User: What is the target, and where does the binder sit?

Reply: The target is an aldehyde-activating protein from Pseudoalteromonas xiamenensis. The site combines strands bearing aromatic side chains with polar loops rich in lysine and arginine. All structures and binding verdicts here are computed, not measured.

User: The target sequence is: MEARCHCKNISIRIDHRPSQLTSCNCSFCYRIGALWGYFEPHEVDVYVEDKTAAGAYCHGDMYIRFHHCSSCGCTTHYTMTDKSQKQKVAVNFRMVGSALCDDIEVKLFDGANRSGFVR

The starting minibinder, 66 residues long, is: GYKREIIAERAEELKEILEMNEYAARRFLKSNGIEVSDEDFLKILDFLEKEEDLEKIKEFLREVLN

Predicted starting complex, target first:
Amino acid sequence: MEARCHCKNISIRIDHRPSQLTSCNCSFCYRIGALWGYFEPHEVDVYVEDKTAAGAYCHGDMYIRFHHCSSCGCTTHYTMTDKSQKQKVAVNFRMVGSALCDDIEVKLFDGANRSGFVR
Amino acid sequence: GYKREIIAERAEELKEILEMNEYAARRFLKSNGIEVSDEDFLKILDFLEKEEDLEKIKEFLREVLN
Repeated sequence: MEARCHCKNISIRIDHRPSQLTSCNCSFCYRIGALWGYFEPHEVDVYVEDKTAAGAYCHGDMYIRFHHCSSCGCTTHYTMTDKSQKQKVAVNFRMVGSALCDDIEVKLFDGANRSGFVR
Repeated sequence: GYKREIIAERAEELKEILEMNEYAARRFLKSNGIEVSDEDFLKILDFLEKEEDLEKIKEFLREVLN
């Protein structure tokens, strides 16, 4: 399974289909409309064709680095900074074809207020 | 205590949040009024990553949380 930004500069090979996706309403995640699938680093392989057209955004407590393509503006995935003891990769499934995501459950997460799932 | 018991009852949610990332789990605990040392948080992180039995997780959280 593969995720790509719109211009295909950033592509991510994913070892397995996640059982669920997370829709987070925190300020940044809400603005980019992300659907997160979570992986161990060894389960994903990120390829960037033109590294000068890839960037990252880190804010707040600086735990999370959001990666994007500077050419097409897509936020493709995030990684943890060195403030996190465990490394995780979140892939934005908006970068995966909609047909491939149709039957994956989406859970709502209230990241803006309590950092917990909506019942 | 009282907070300890409330969080232990939400152990399944905490485990799900840890599958997302460590930062979300720290914020979850803080939003529920639980202050944990970095040492205790690392114990929680390590235990919940390998343990799948929810009742064992609840017992662990009751012990390690204030």

How do they meet?

Reply: In the binder's first helix, I17 and M20 rest against target F109 and F117. Binder N21, in the following loop, hydrogen-bonds to target Y78. The second helix reaches target D61, Y63 and R114, and the third lies beside target Q85 and K86. Each variant is compared with its parent, the best design so far.

User: Give a verdict on Y23F with R27N: tighter, looser, or the same predicted binding?

Reply: Looser. In the second helix, F23 still touches target D61 and Y63 but lacks the hydroxyl that bonded to D61. Binder N27 gives up arginine's hydrogen bond to the target G111 backbone and leans on R114. Either loss could matter, and neither mutation is kept.

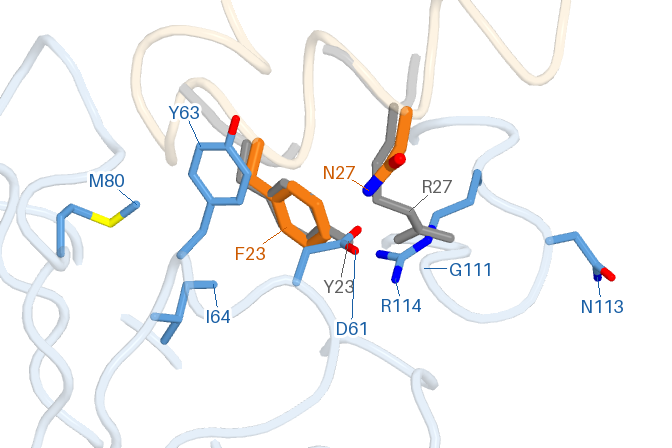
Y23F and R27N near target D61, Y63, G111 and R114, with old side chains gray, new ones orange and target residues blue. Each close-up shows one of several predicted models, with close polar atoms joined by dashes; only those that persist from model to model count as bonds in the text.

User: Should E16D, M20L and F28V be considered a gain-of-binding variant?

Reply: No, it is predicted to lose a great deal of binding. In the parent, E16 pairs with target K107, M20 nestles against target T22, Y38, F109 and F117, and F28 touches target S115. The variant cannot be placed reliably. Shorter side chains may fail to span these gaps.

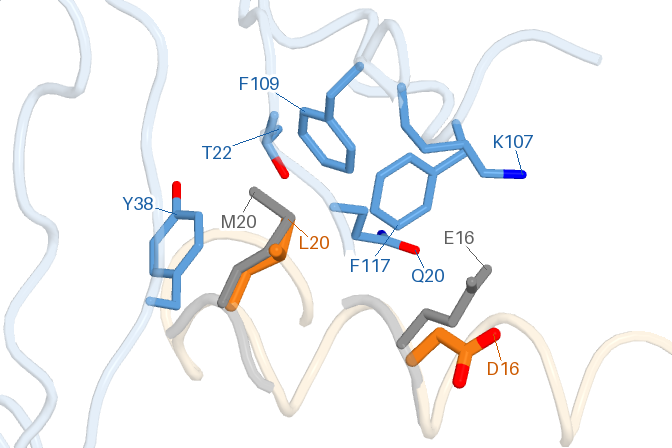
M20L and E16D near target Y38, K107, F109 and F117.

User: What do E19G and F41M do to affinity?

Reply: They raise the predicted affinity, and this becomes the parent. At the end of the first helix, G19 loses the salt bridge to target K88 but keeps its backbone hydrogen bond. In the third, M41 now grazes target Q85. Binder E22 and D38 gain hydrogen bonds to target Q85, as does binder R26 to target Y63. The binder may settle more comfortably, though neither mutation can be credited alone.

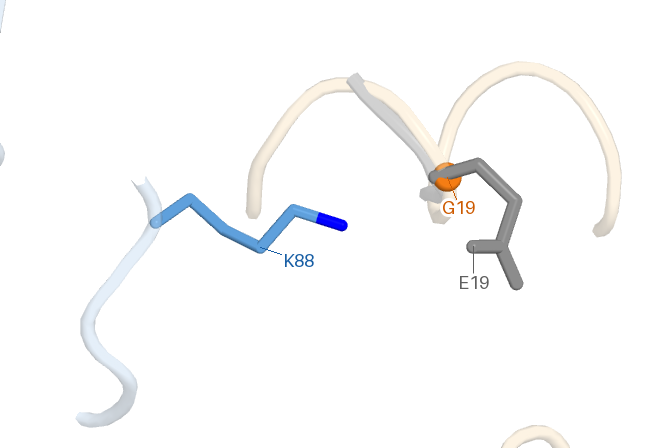
E19G beside target K88.

User: Does G19N with N21G favour binding or disfavour it?

Reply: It strongly disfavours it in the prediction. Binder N19 retains the backbone bond to target K88. Glycine at loop position 21, however, loses the hydrogen bond to target Y78 and most contact with M80, the likelier cause. Binder Y23 also loses its bond to target D61.

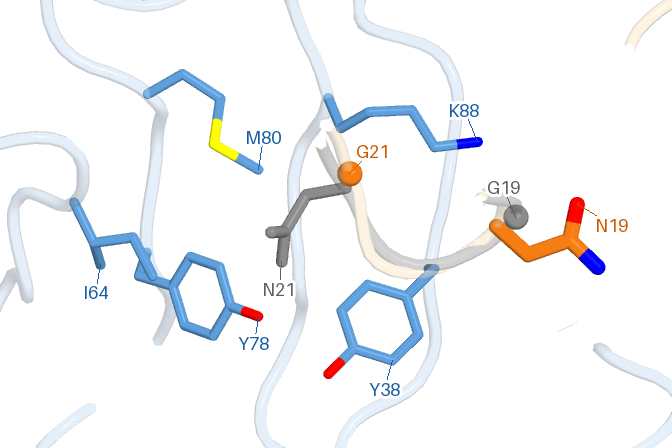
N21G and G19N near target Y78, M80 and K88.

User: Would N21Y with R26V disrupt binding?

Reply: Yes, modelled binding is badly disrupted, with no dependable arrangement. Tyrosine may be too bulky where binder N21 meets target Y78 and M80, and valine's side chain cannot reproduce binder R26's hydrogen bond to target Y63.

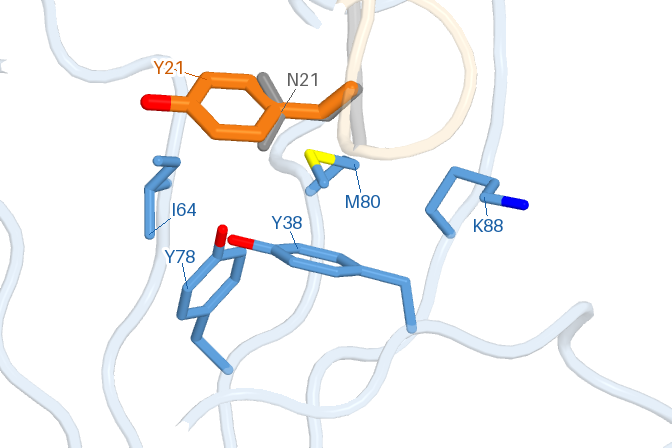
N21Y near target Y38, Y78 and M80.

User: Would the M20Q, R27K and L45M variant bind more weakly than the parent, or more strongly?

Reply: Probably neither; the predictions are roughly equal, so the parent stays. Binder Q20 keeps contact with target Y38 and F109 but loses F117. Binder K27 trades the bond to target G111 for a place against the like-charged R114, while M45 touches target K86 as leucine did. Glutamine's resemblance to methionine in shape may explain its tolerance.

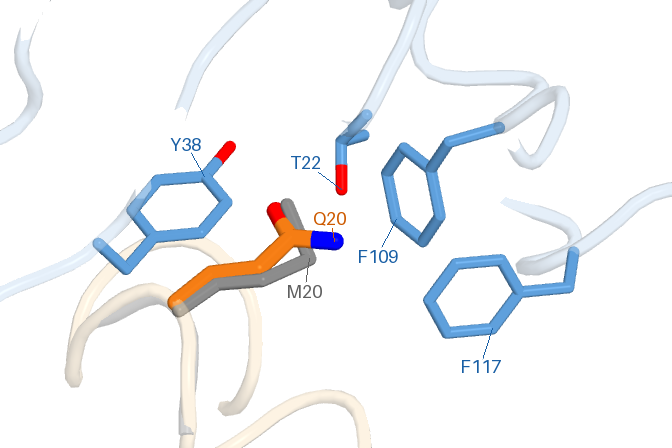
M20Q among target T22, Y38, F109 and F117.

User: What is the verdict on N21E with E22P: tighter, looser, or the same?

Reply: Far looser, by prediction, and no clear binding mode emerges. Binder N21's spot beside target Y78 and M80 may not suit a charge. Proline, at the start of the second helix, also removes the carboxylate that bonded to target S84 and Q85.

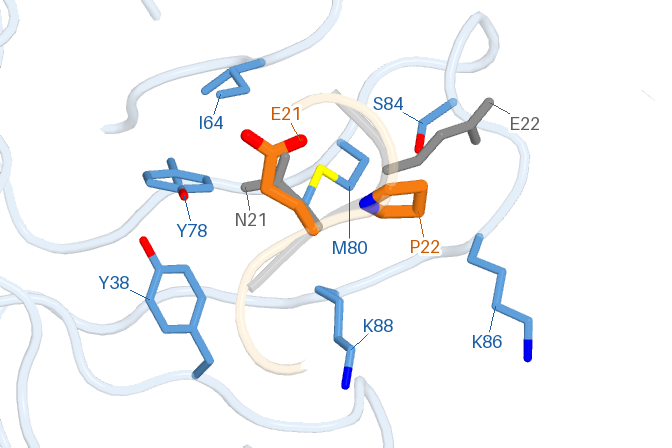
N21E and E22P near target Y78, M80, S84 and K86.

User: Is M20N, Y23K and D46T a gain-of-binding variant?

Reply: No, predicted binding falls sharply, and its placement is uncertain. In the parent, M20 covers target Y38, F109 and F117, Y23 lies against target D61 and Y63, and D46 pairs with target K86. Giving up a long nonpolar side chain, a ring and a charge plausibly weakens all three patches.

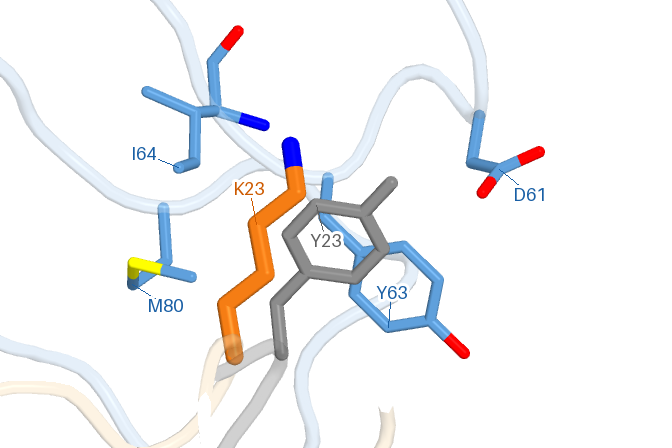
Y23K, laid onto the parent's pose, near target D61, Y63 and I64.

User: What do L18M and R26K do to affinity?

Reply: They leave predicted affinity about where it was, and neither is kept. Binder position 18 only brushes target K88 either way. Binder K26 loses arginine's packing against target Y63 but still hydrogen-bonds to it, so a long donor may suffice.

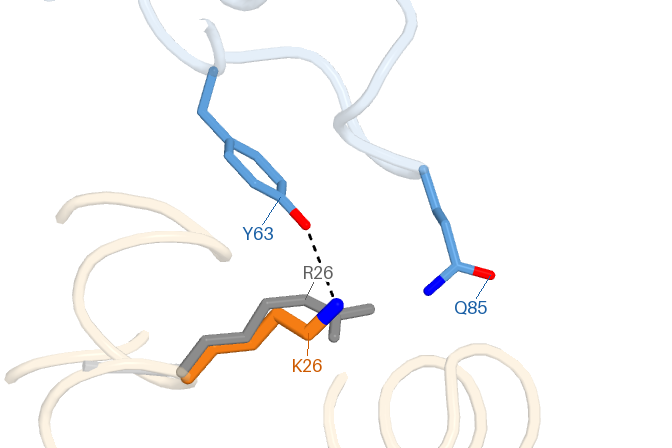
R26K near target Y63 and Q85.

User: Do R26W, R27K and D46Y favour binding or disfavour it?

Reply: They heavily disfavour modelled binding, leaving no trustworthy complex. The replaced residues bonded to target Y63, G111 and K86, respectively. Since R27K was tolerated in another combination, suspicion falls more on tryptophan's bulk or the lost salt bridge from binder D46.

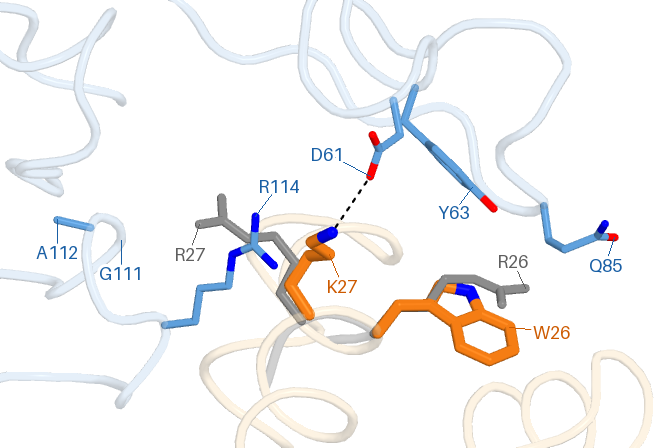
R27K and R26W near target Y63, G111 and R114.

User: Would Y23F with E49R disrupt binding?

Reply: Yes, severe disruption is predicted. Binder F23 again lacks the hydrogen bond to target D61. In the third helix, R49 bonds to target Q85 but puts a positive charge against K86, where glutamate formed a salt bridge. The hydrogen bonds gained earlier by binder E22, R26 and D38 vanish too. The charge reversal may explain why this fares worse than the earlier Y23F variant.

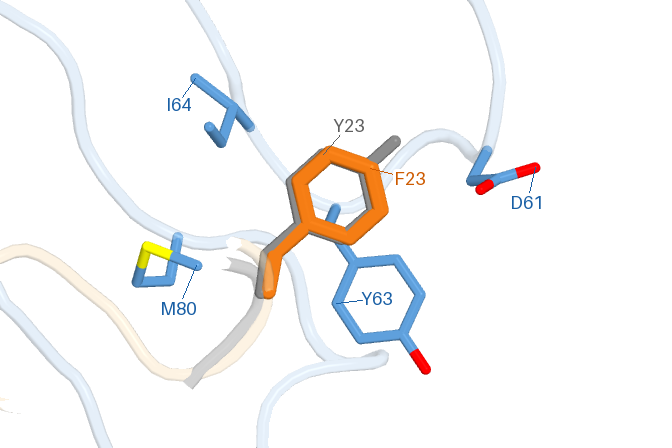
Y23F near target D61, Y63 and I64.

User: Would F28N with K30E bind more weakly than the parent, or more strongly?

Reply: About equally, the prediction suggests, so neither carries forward. Binder F28 only skimmed target R114 and S115, whereas N28 bonds to the S115 backbone. Binder position 30 has no stable contact either way. The bonds from binder G19 to target K88 and binder Y23 to target D61 disappear, perhaps offsetting the gain.

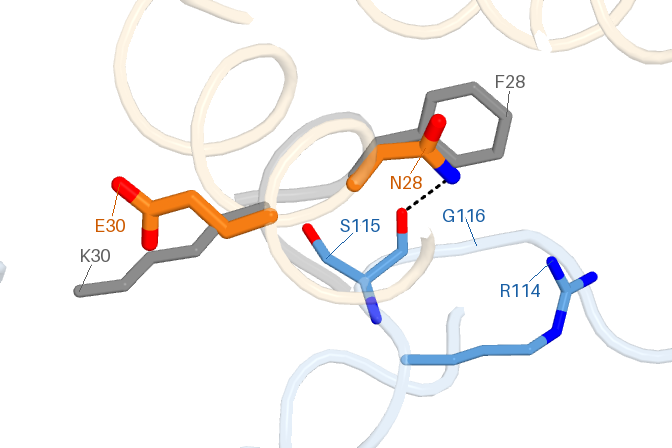
F28N and K30E with target R114, S115 and G116.

User: Give a verdict on I7V, S31K and L45M: tighter, looser, or the same?

Reply: Tighter in the prediction, making this the new parent. In the second helix, K31 stays against target R114 but bonds to the backbone of N113 instead of R114. Binder M45 touches target Q85 as well as K86, while position 7 remains off the interface. L45M also appeared in a neutral variant, which hints that lysine's reach helps, but nothing isolates it.

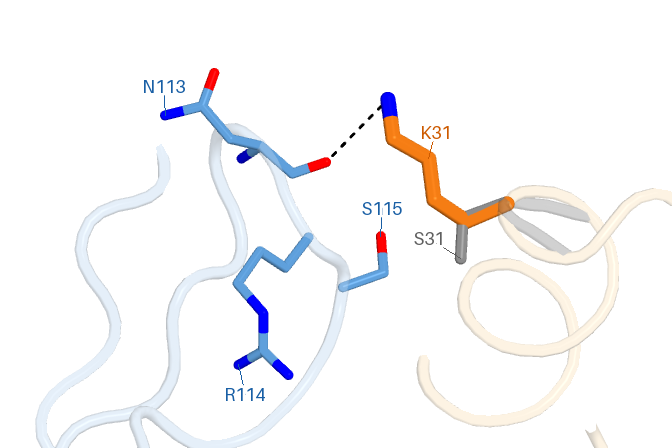
S31K beside target N113, R114 and S115.

User: Should Y2R with A24L count as a gain of binding?

Reply: No, the predicted effect is neutral, and the parent stays. Neither original residue has a lasting target contact, and binder R2 adds none. Binder L24 just reaches target Y38, Y78 and F109, perhaps too lightly to help.

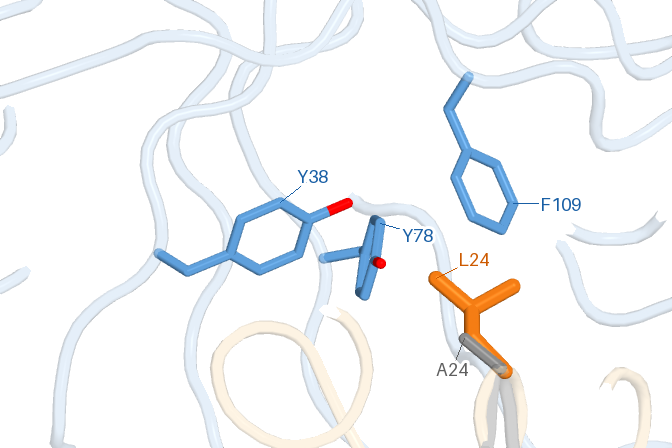
A24L near target Y38, Y78 and F109.

User: What do E13R and L42S do to affinity?

Reply: They greatly reduce expected affinity, and the binder finds no convincing position. In the first helix, E13 bonded to the target F117 backbone, while L42 in the third lightly touched target Q85 and K86. Arginine may be repelled by nearby target R114 and R119, and serine could loosen the binder's own packing.

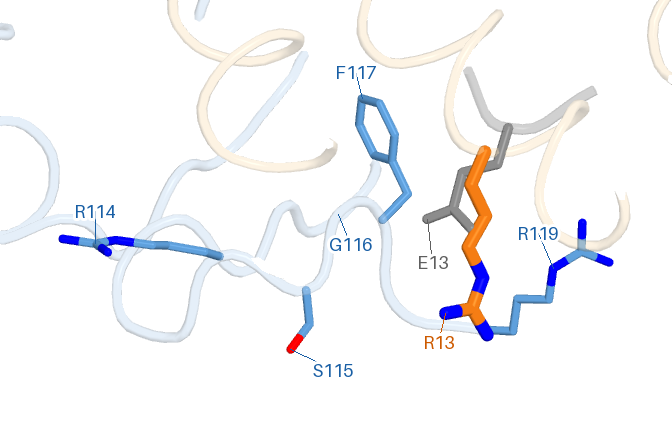
E13R near target R114, F117 and R119.

User: Does A24L with N66Q favour binding or disfavour it?

Reply: Neither, it seems from the prediction, so both are dropped. Binder L24 again adds only glancing contact with target Y38, Y78 and F109, and terminal position 66 stays clear of the interface. There appears to be room for leucine at 24 but little reward.

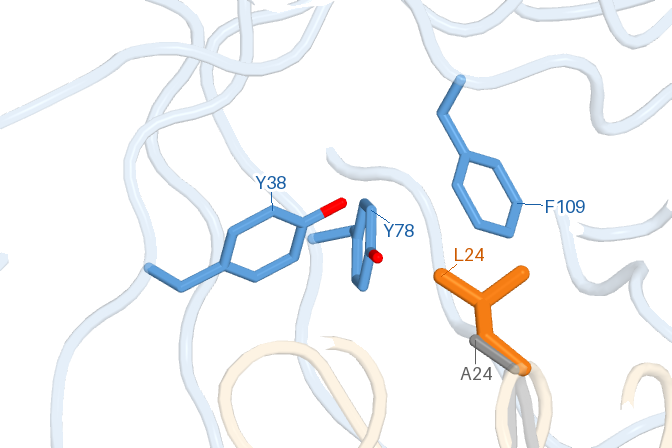
A24L with target Y38, Y78 and F109.

User: Would E13F, M20D and K31H disrupt binding?

Reply: Yes, predicted binding suffers greatly, with no reliable fit. Binder E13 and K31 bonded to the target backbone at F117 and N113, and their replacements may not. Aspartate at binder position 20 would also press a charge against the target's aromatic rings, a plausible major cost.

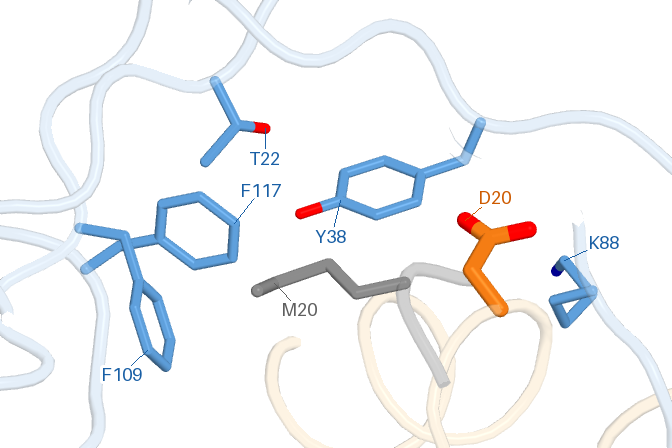
M20D, laid onto the parent's pose, near target Y38, F109 and F117.

User: Which design comes out best overall?

Reply: The one carrying E19G and F41M plus I7V, S31K and L45M. It is predicted to bind better than the start, with a confidently modelled interface.

Its sequence is: GYKREIVAERAEELKEILGMNEYAARRFLKKNGIEVSDEDMLKIMDFLEKEEDLEKIKEFLREVLN

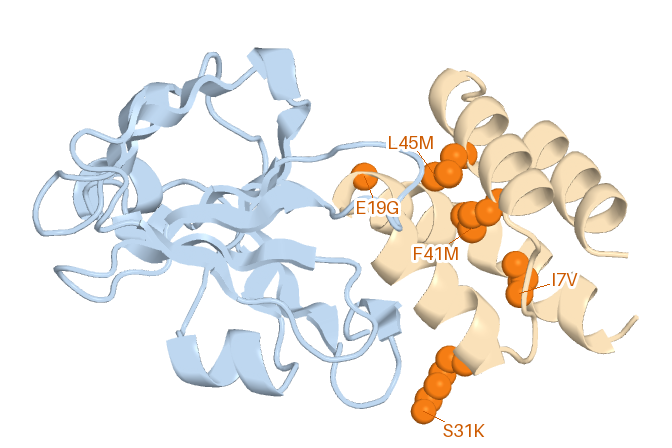
The final complex, with the target pale blue, the binder pale orange and side chains that differ from the start as orange spheres.

User: What does this target want from a binder?

Reply: The predictions favour an uncharged centre surrounded by polar contacts, though combined mutations make each assignment an inference. Binder I17 and M20 cover target F109 and F117, and position 20 seems to suit a long, neutral side chain, methionine or glutamine. Binder N21 fits against target Y78 and M80; variants with glycine, tyrosine or glutamate there all fare far worse.

Around that centre, they favour binder E22 for target S84 and Q85, tyrosine at 23 for target D61 and Y63, arginine or lysine at 26 and 27, and the combinations bringing G19 with M41 and K31 with M45. They also favour keeping the binder's acids: E13 by the target F117 backbone, E16 by target K107 and R119, and D46 and E49 by target K86. They argue against reversing those charges, putting short polar residues at 20, or placing proline at 22.